A threonine in a loop just beyond a helix lies at the center of this site on the target, a PylC N-terminal domain-containing protein. The binder is an antibody Fv.

Target sequence: MIVLITAASTAKAYQVKGTITAGEILLGDYEELPQVMINAGKMIILPSPKSAAYIHEMLALCLDKNITVIYPLRNIEMQLLKEAQLLYDEYGININYVADGL

Starting design: VH: QVQLVQSGAEVKKPGASVKVSCKGSGYTFTKHALHWVRQAPGQRLEWIGEILPKYGQAYYNQKFKGRVTLTVDISASTAYMELSSLRSEDTAVYYCARLNRVSDTIAYLDVWGQGTLVTVSS VL: DVVMTQSPLSLPVTPGEPASISCRSSQSLVHSDGNNPLNWYLQKPGQSPQLLIYGASNRFSGVPDRFSGSGSGTDFTLKISRVEAEDVGVYYCMQTFSEPLTFGQGTKVEIK

That threonine is T21. Target residues carry no prefix, while H: and L: mark the antibody's heavy and light chains, each numbered sequentially. Every structure and effect on binding here comes from calculation, not experiment. Each variant is compared with the parent sequence, the best design so far, and its changes are kept only where stated.

Problem: What does H:L99->D do in CDR-H3?

Solution: It is predicted to diminish binding sharply. The leucine rests against T19, I20 and T21, whereas the aspartate variant has no reliable pose. Burying a charge where a hydrocarbon sat is probably costly.

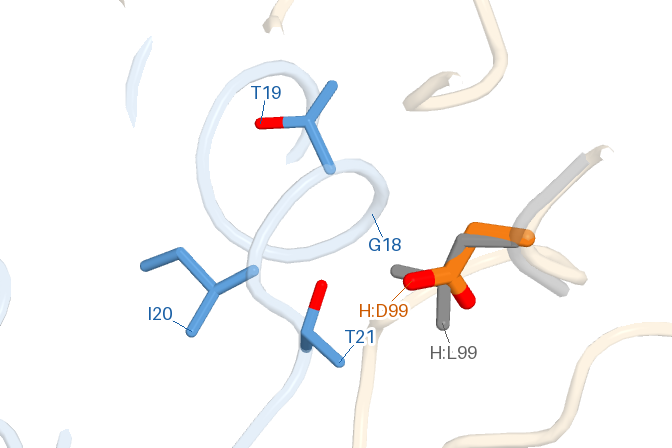
H:L99->D overlaid on the parent pose, with the old side chain gray, the new one orange and target G18 to T21 blue. Throughout, dashed lines are the polar contacts of just the one model drawn; the text follows the consensus of the predictions, so the two can differ.

Problem: How do H:E50->Y and H:Y59->E in CDR-H2 fare with H:T105->S in CDR-H3?

Solution: The calculation strongly disfavors them. In the parent, H:E50 hydrogen-bonds to T21, H:Y59 lies against N96 and H:T105 touches E24. The variant cannot be placed with confidence. A bulky ring may disrupt the bonding to T21, but no single change is isolated.

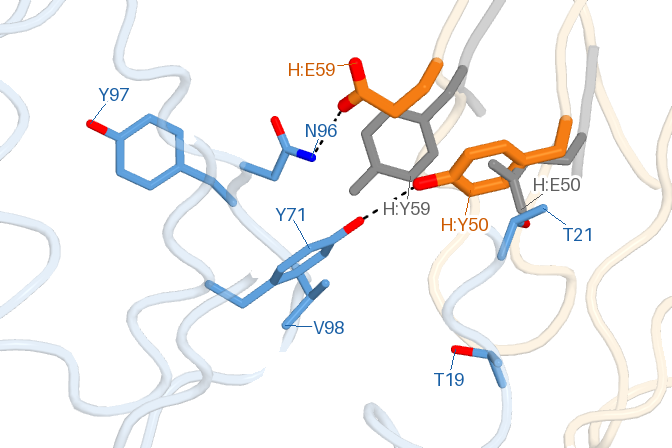
H:Y59->E and H:E50->Y, with target T19, T21, Y71 and N96.

Problem: What follows from H:H35->A in CDR-H1?

Solution: This change is predicted to destabilize the complex greatly. The histidine both contacts T21 and hydrogen-bonds to it. Alanine has neither its reach nor its polar ring, which may explain why no convincing pose remains.

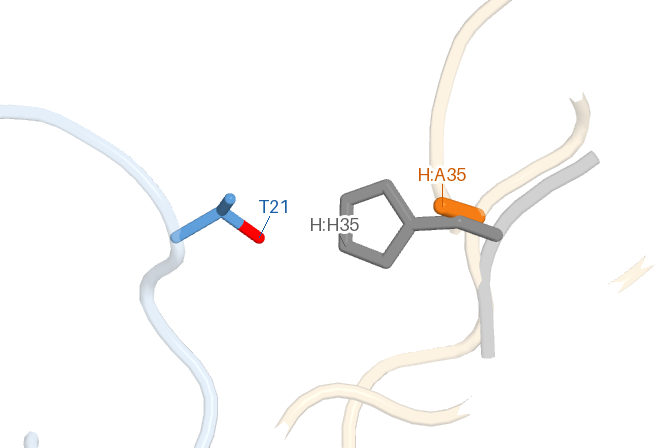
H:H35->A beside target T21.

Problem: What happens with H:L99->I and H:R101->M in CDR-H3, plus L:S98->T in CDR-L3?

Solution: The variant badly underperforms in silico and has no dependable pose. H:R101 normally lies along K17 and I25 and hydrogen-bonds to the backbone of I20 and T21. Methionine's side chain cannot donate such bonds, though new branching at H:99 beside T21, or at L:98 beside M1, could also contribute.

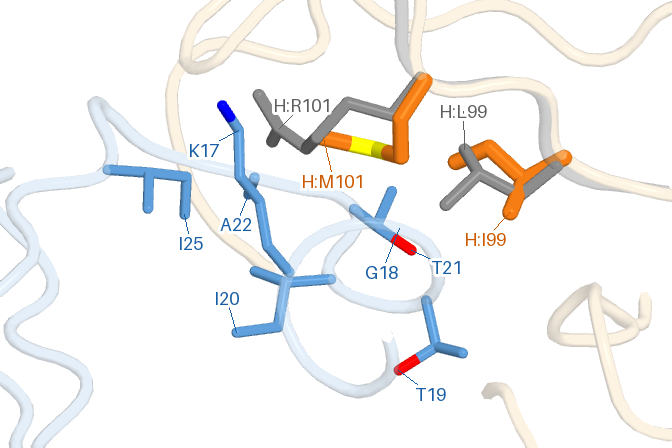
H:R101->M and H:L99->I overlaid on the parent pose, with target K17, I20, T21 and I25.

Problem: What is the effect of H:A33->L in CDR-H1 with H:Y59->N in CDR-H2?

Solution: Predicted binding is about the same, so the parent sequence stays. The pose differs, however. Contacts with T19 and N96 give way to leucine against D89 and E90 and an asparagine hydrogen bond to D89. The tie therefore says little about what the original site tolerates.

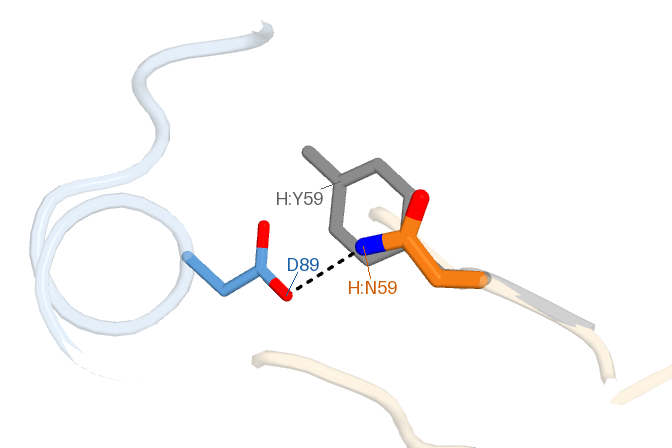
H:Y59->N near target D89, with the old binder overlaid on the new pose.

Problem: How does CDR-L3 respond to L:S98->A and L:E99->D?

Solution: The pair is disfavored by the calculation. The original residues touch M1 and A22, respectively. Losing a hydroxyl or shortening the acid might disturb this edge, but the variant's pose is too uncertain to tell.

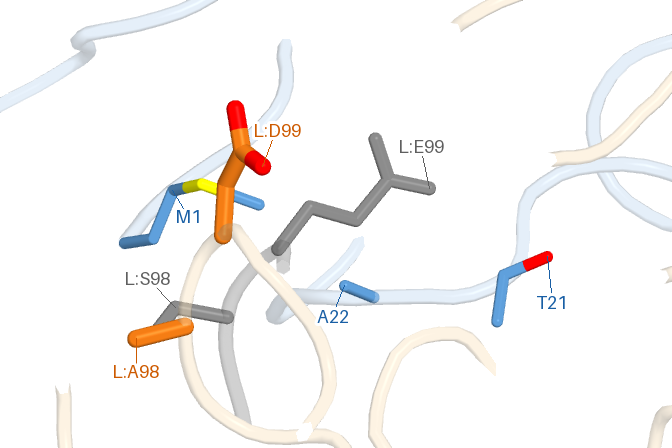
L:E99->D and L:S98->A overlaid on the parent pose, with target M1, T21 and A22.

Problem: What does L:H31->Y do in CDR-L1?

Solution: It is predicted to boost binding and joins the parent sequence. Tyrosine keeps histidine's contacts with G23 and E24 and adds a hydrogen bond to the G23 backbone, while H:D104 gains packing against I25. Glycine leaves its backbone accessible, which plausibly suits the longer, hydroxyl-tipped side chain.

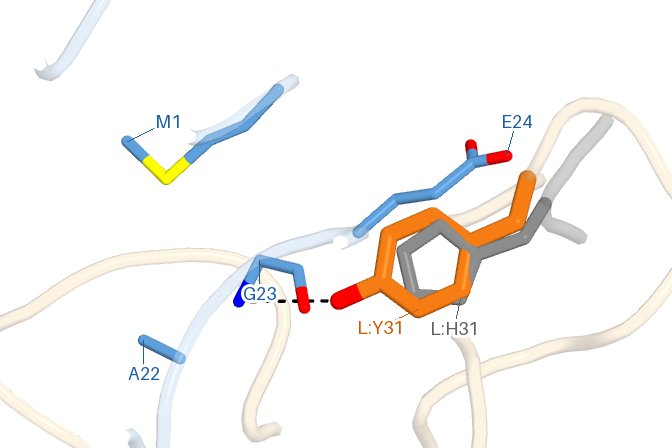
L:H31->Y, with target M1, A22, G23 and E24.

Problem: How do H:L52->I and H:Y55->L fare in CDR-H2?

Solution: Together they are predicted to stabilize the complex, and both are kept. H:52 stays against T19. At H:55, leucine retains V16 and V98, trades K12 for Y71 and forms a backbone hydrogen bond with A99. Nearby, H:Q57 replaces H:Y59 in bonding to the Y97 backbone. Leucine may fit this hydrophobic patch better, although neither change is tested alone.

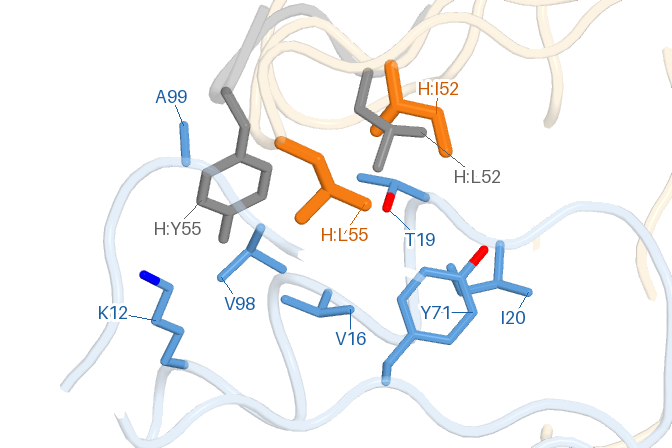
H:Y55->L and H:L52->I, with target V16, T19, Y71, V98 and A99.

Problem: What comes of H:L99->E and H:D104->G in CDR-H3, with L:S98->G in CDR-L3?

Solution: They are heavily disfavored by the calculation, and no trustworthy pose emerges. An acid again replaces the leucine covering T19 to T21, and glycine cannot make H:D104's salt bridges with K17 and K42. Either seems a likely cause. L:S98 only grazes the target, though glycine could loosen its loop.

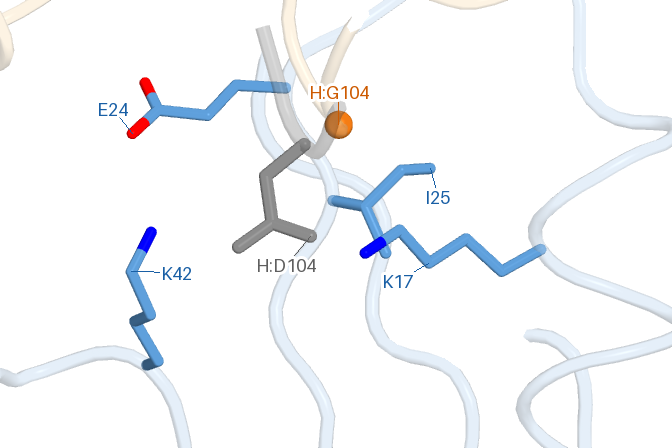
H:D104->G overlaid on the parent pose, with target K17, E24, I25 and K42.

Problem: What about L:S32->H in CDR-L1 with L:E99->V in CDR-L3?

Solution: This pair is predicted to diminish binding greatly. Histidine preserves serine's hydrogen bonds to E24 and adds contact with I2, while valine, like glutamate, hardly reaches the target. The contacts do not explain the loss.

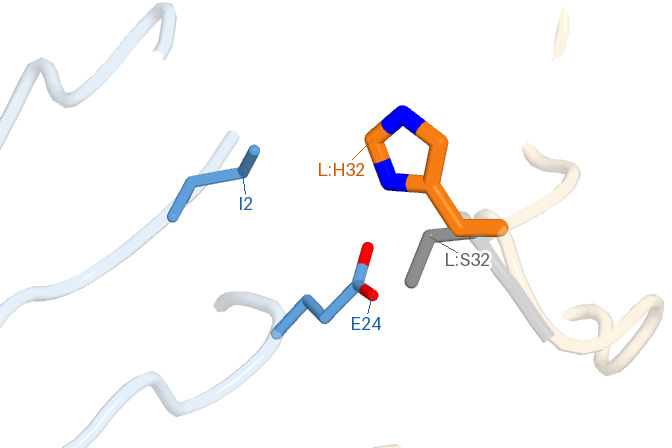
L:S32->H beside target I2 and E24.

Problem: What follows from H:K31->D in CDR-H1?

Solution: The variant underperforms in silico. Both residues merely brush G18 and T19, so the effect may be indirect. Hydrogen bonds from H:K54 to Q15 and H:Q57 to Y97 disappear, although H:L55 and H:Y59 gain others.

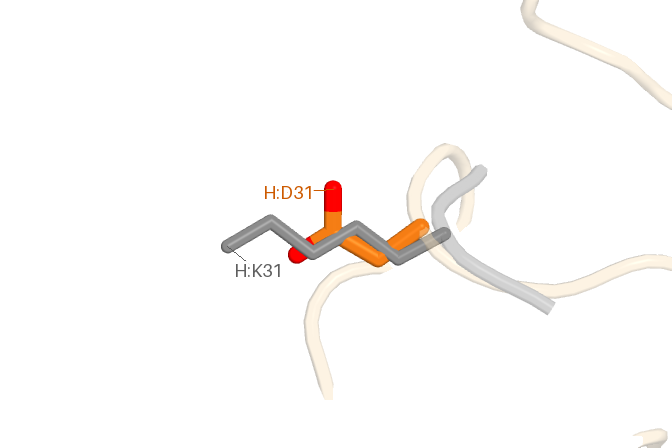
H:K31->D, with no target residue close enough to draw.

Problem: How do H:I52->L and H:L55->Y in CDR-H2 combine with L:S98->G in CDR-L3?

Solution: They are predicted to destabilize the complex substantially. The restored tyrosine returns to K12, giving up Y71 and the A99 backbone bond, while H:52 keeps T19 and L:98 remains peripheral. This fits the earlier preference for isoleucine and leucine together, but glycine may share the blame.

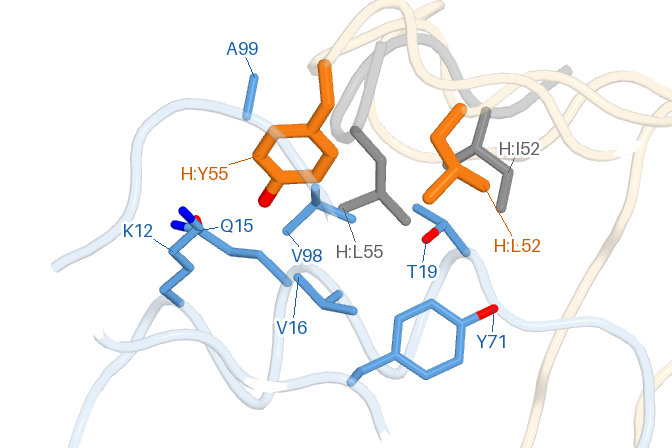
H:L55->Y and H:I52->L, with target K12, V16, T19, Y71 and V98.

Problem: What does L:E99->H do in CDR-L3?

Solution: It is essentially neutral in the calculation and is not adopted. Histidine settles against A22, which glutamate only skims, and H:Y59 gains hydrogen bonds to Y71 and N96. Losing the bond between H:K54 and Q15 may offset these gains.

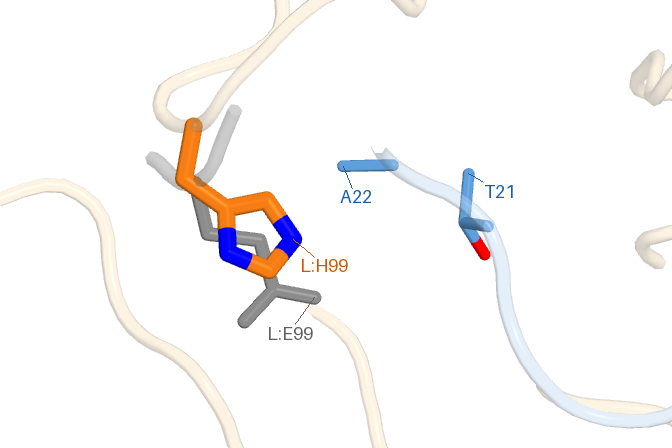
L:E99->H beside target T21 and A22.

Problem: How does CDR-L3 respond to L:T96->S and L:F97->L?

Solution: The calculation disfavors the pair. Both backbone hydrogen bonds to G23 survive, as does contact with M1, but H:Q57 loses its bond to Y97. The local contacts offer no explanation, though smaller side chains might support the loop less well.

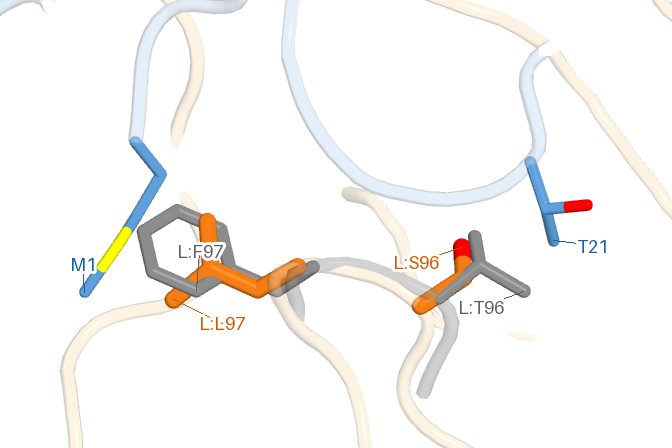
L:F97->L and L:T96->S, with target M1 and T21.

Problem: What results from H:T105->S in CDR-H3 with L:L101->F in CDR-L3?

Solution: The variant underperforms by a wide margin in silico, with no credible pose. Serine removes a methyl group from a residue touching E24, and phenylalanine enlarges one touching T21. Crowding at T21 is plausible, but the effects cannot be separated.

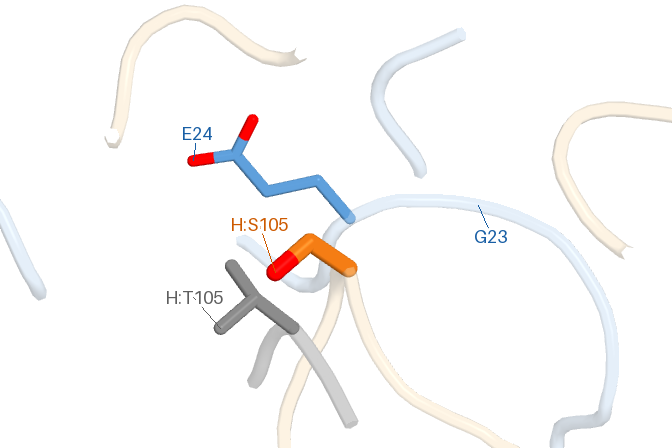
H:T105->S overlaid on the parent pose, with target G23 and E24.

Problem: How does L:Y31->F in CDR-L1 fare with L:L101->D in CDR-L3?

Solution: The changes are predicted to diminish binding severely, and the pose is unresolved. Phenylalanine lacks the hydroxyl that presumably bonds to G23, while aspartate puts a charge where leucine meets T21. Both could matter.

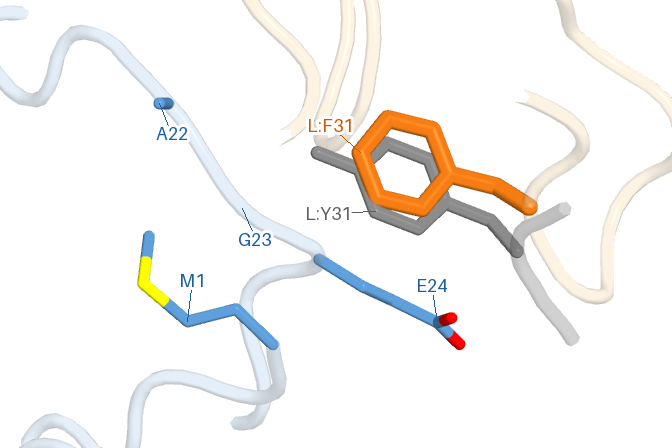
L:Y31->F, with target M1, A22, G23 and E24.

Problem: What happens with H:L55->Y in CDR-H2 and L:S32->Y in CDR-L1?

Solution: This combination is strongly disfavored by the calculation. The antibody adopts another pose, with H:55 leaving V16, Y71 and V98 for Y91 and G92, and L:32 leaving E24 for A52, A53 and I55. The original arrangement may not accommodate the added bulk.

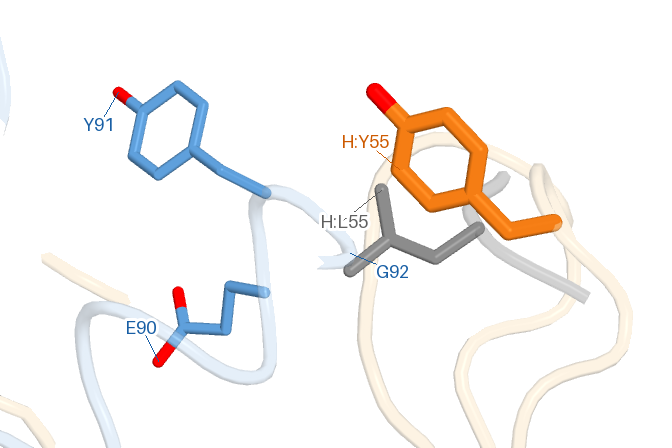
H:L55->Y near target E90, Y91 and G92, with the old binder overlaid on the new pose.

Problem: What comes of H:K31->D in CDR-H1, H:K54->L in CDR-H2 and L:E99->H in CDR-L3?

Solution: The trio is predicted to boost binding, and all are kept. Leucine gives up lysine's hydrogen bond to Q15 but spreads across Q15, V16 and T19. L:H99 again meets A22, H:Y59 again bonds to Y71 and N96, and H:D31 stays marginal. Alone, H:K31->D is disfavored and L:E99->H is neutral, suggesting that leucine's packing on the helix makes the difference, possibly in cooperation with them.

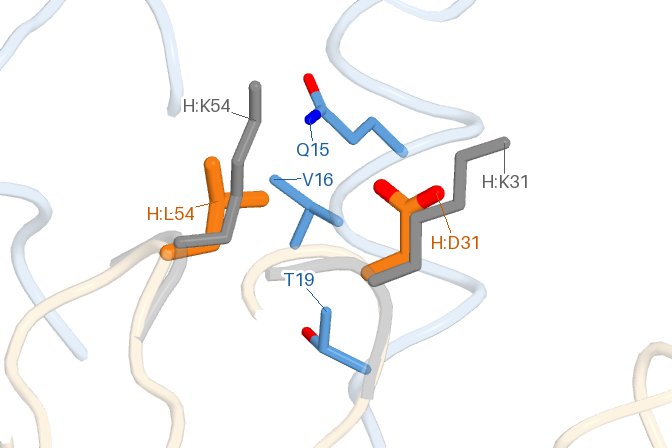
H:K54->L and H:K31->D, with target Q15, V16 and T19.

This variant is the best overall and far outperforms the starting design in silico, with a confidently modelled interface. It carries H:K31->D, H:L52->I, H:K54->L, H:Y55->L, L:H31->Y and L:E99->H.

Final design: VH: QVQLVQSGAEVKKPGASVKVSCKGSGYTFTDHALHWVRQAPGQRLEWIGEIIPLLGQAYYNQKFKGRVTLTVDISASTAYMELSSLRSEDTAVYYCARLNRVSDTIAYLDVWGQGTLVTVSS VL: DVVMTQSPLSLPVTPGEPASISCRSSQSLVYSDGNNPLNWYLQKPGQSPQLLIYGASNRFSGVPDRFSGSGSGTDFTLKISRVEAEDVGVYYCMQTFSHPLTFGQGTKVEIK

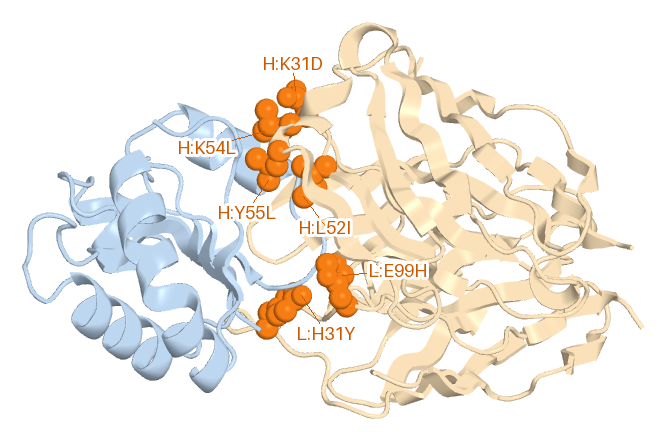
The final complex, with the target pale blue, the binder pale orange and side chains that differ from the start as orange spheres.

The predictions favor a binder that surrounds T21 with hydrogen-bonding partners, H:H35 and H:E50, and aliphatic side chains, H:L99 and L:L101. Single changes support the roles of H:H35 and H:L99 most directly. Around this core, the favored design holds the target loop's backbone with H:R101 and L:Y31, pairs acidic H:D104 with K17, and offers small, polar L:S32 to E24. Against the helix and the neighboring Y71 and V98, the calculation prefers branched hydrophobic residues at H:52, H:54 and H:55.

The predictions argue against an acid at H:99 or alanine at H:35. Less certainly, because the evidence comes from combined changes, they also discourage charge or extra bulk at L:101, rings at H:50, H:55 or L:32, and removing the charged side chains of H:R101 and H:D104.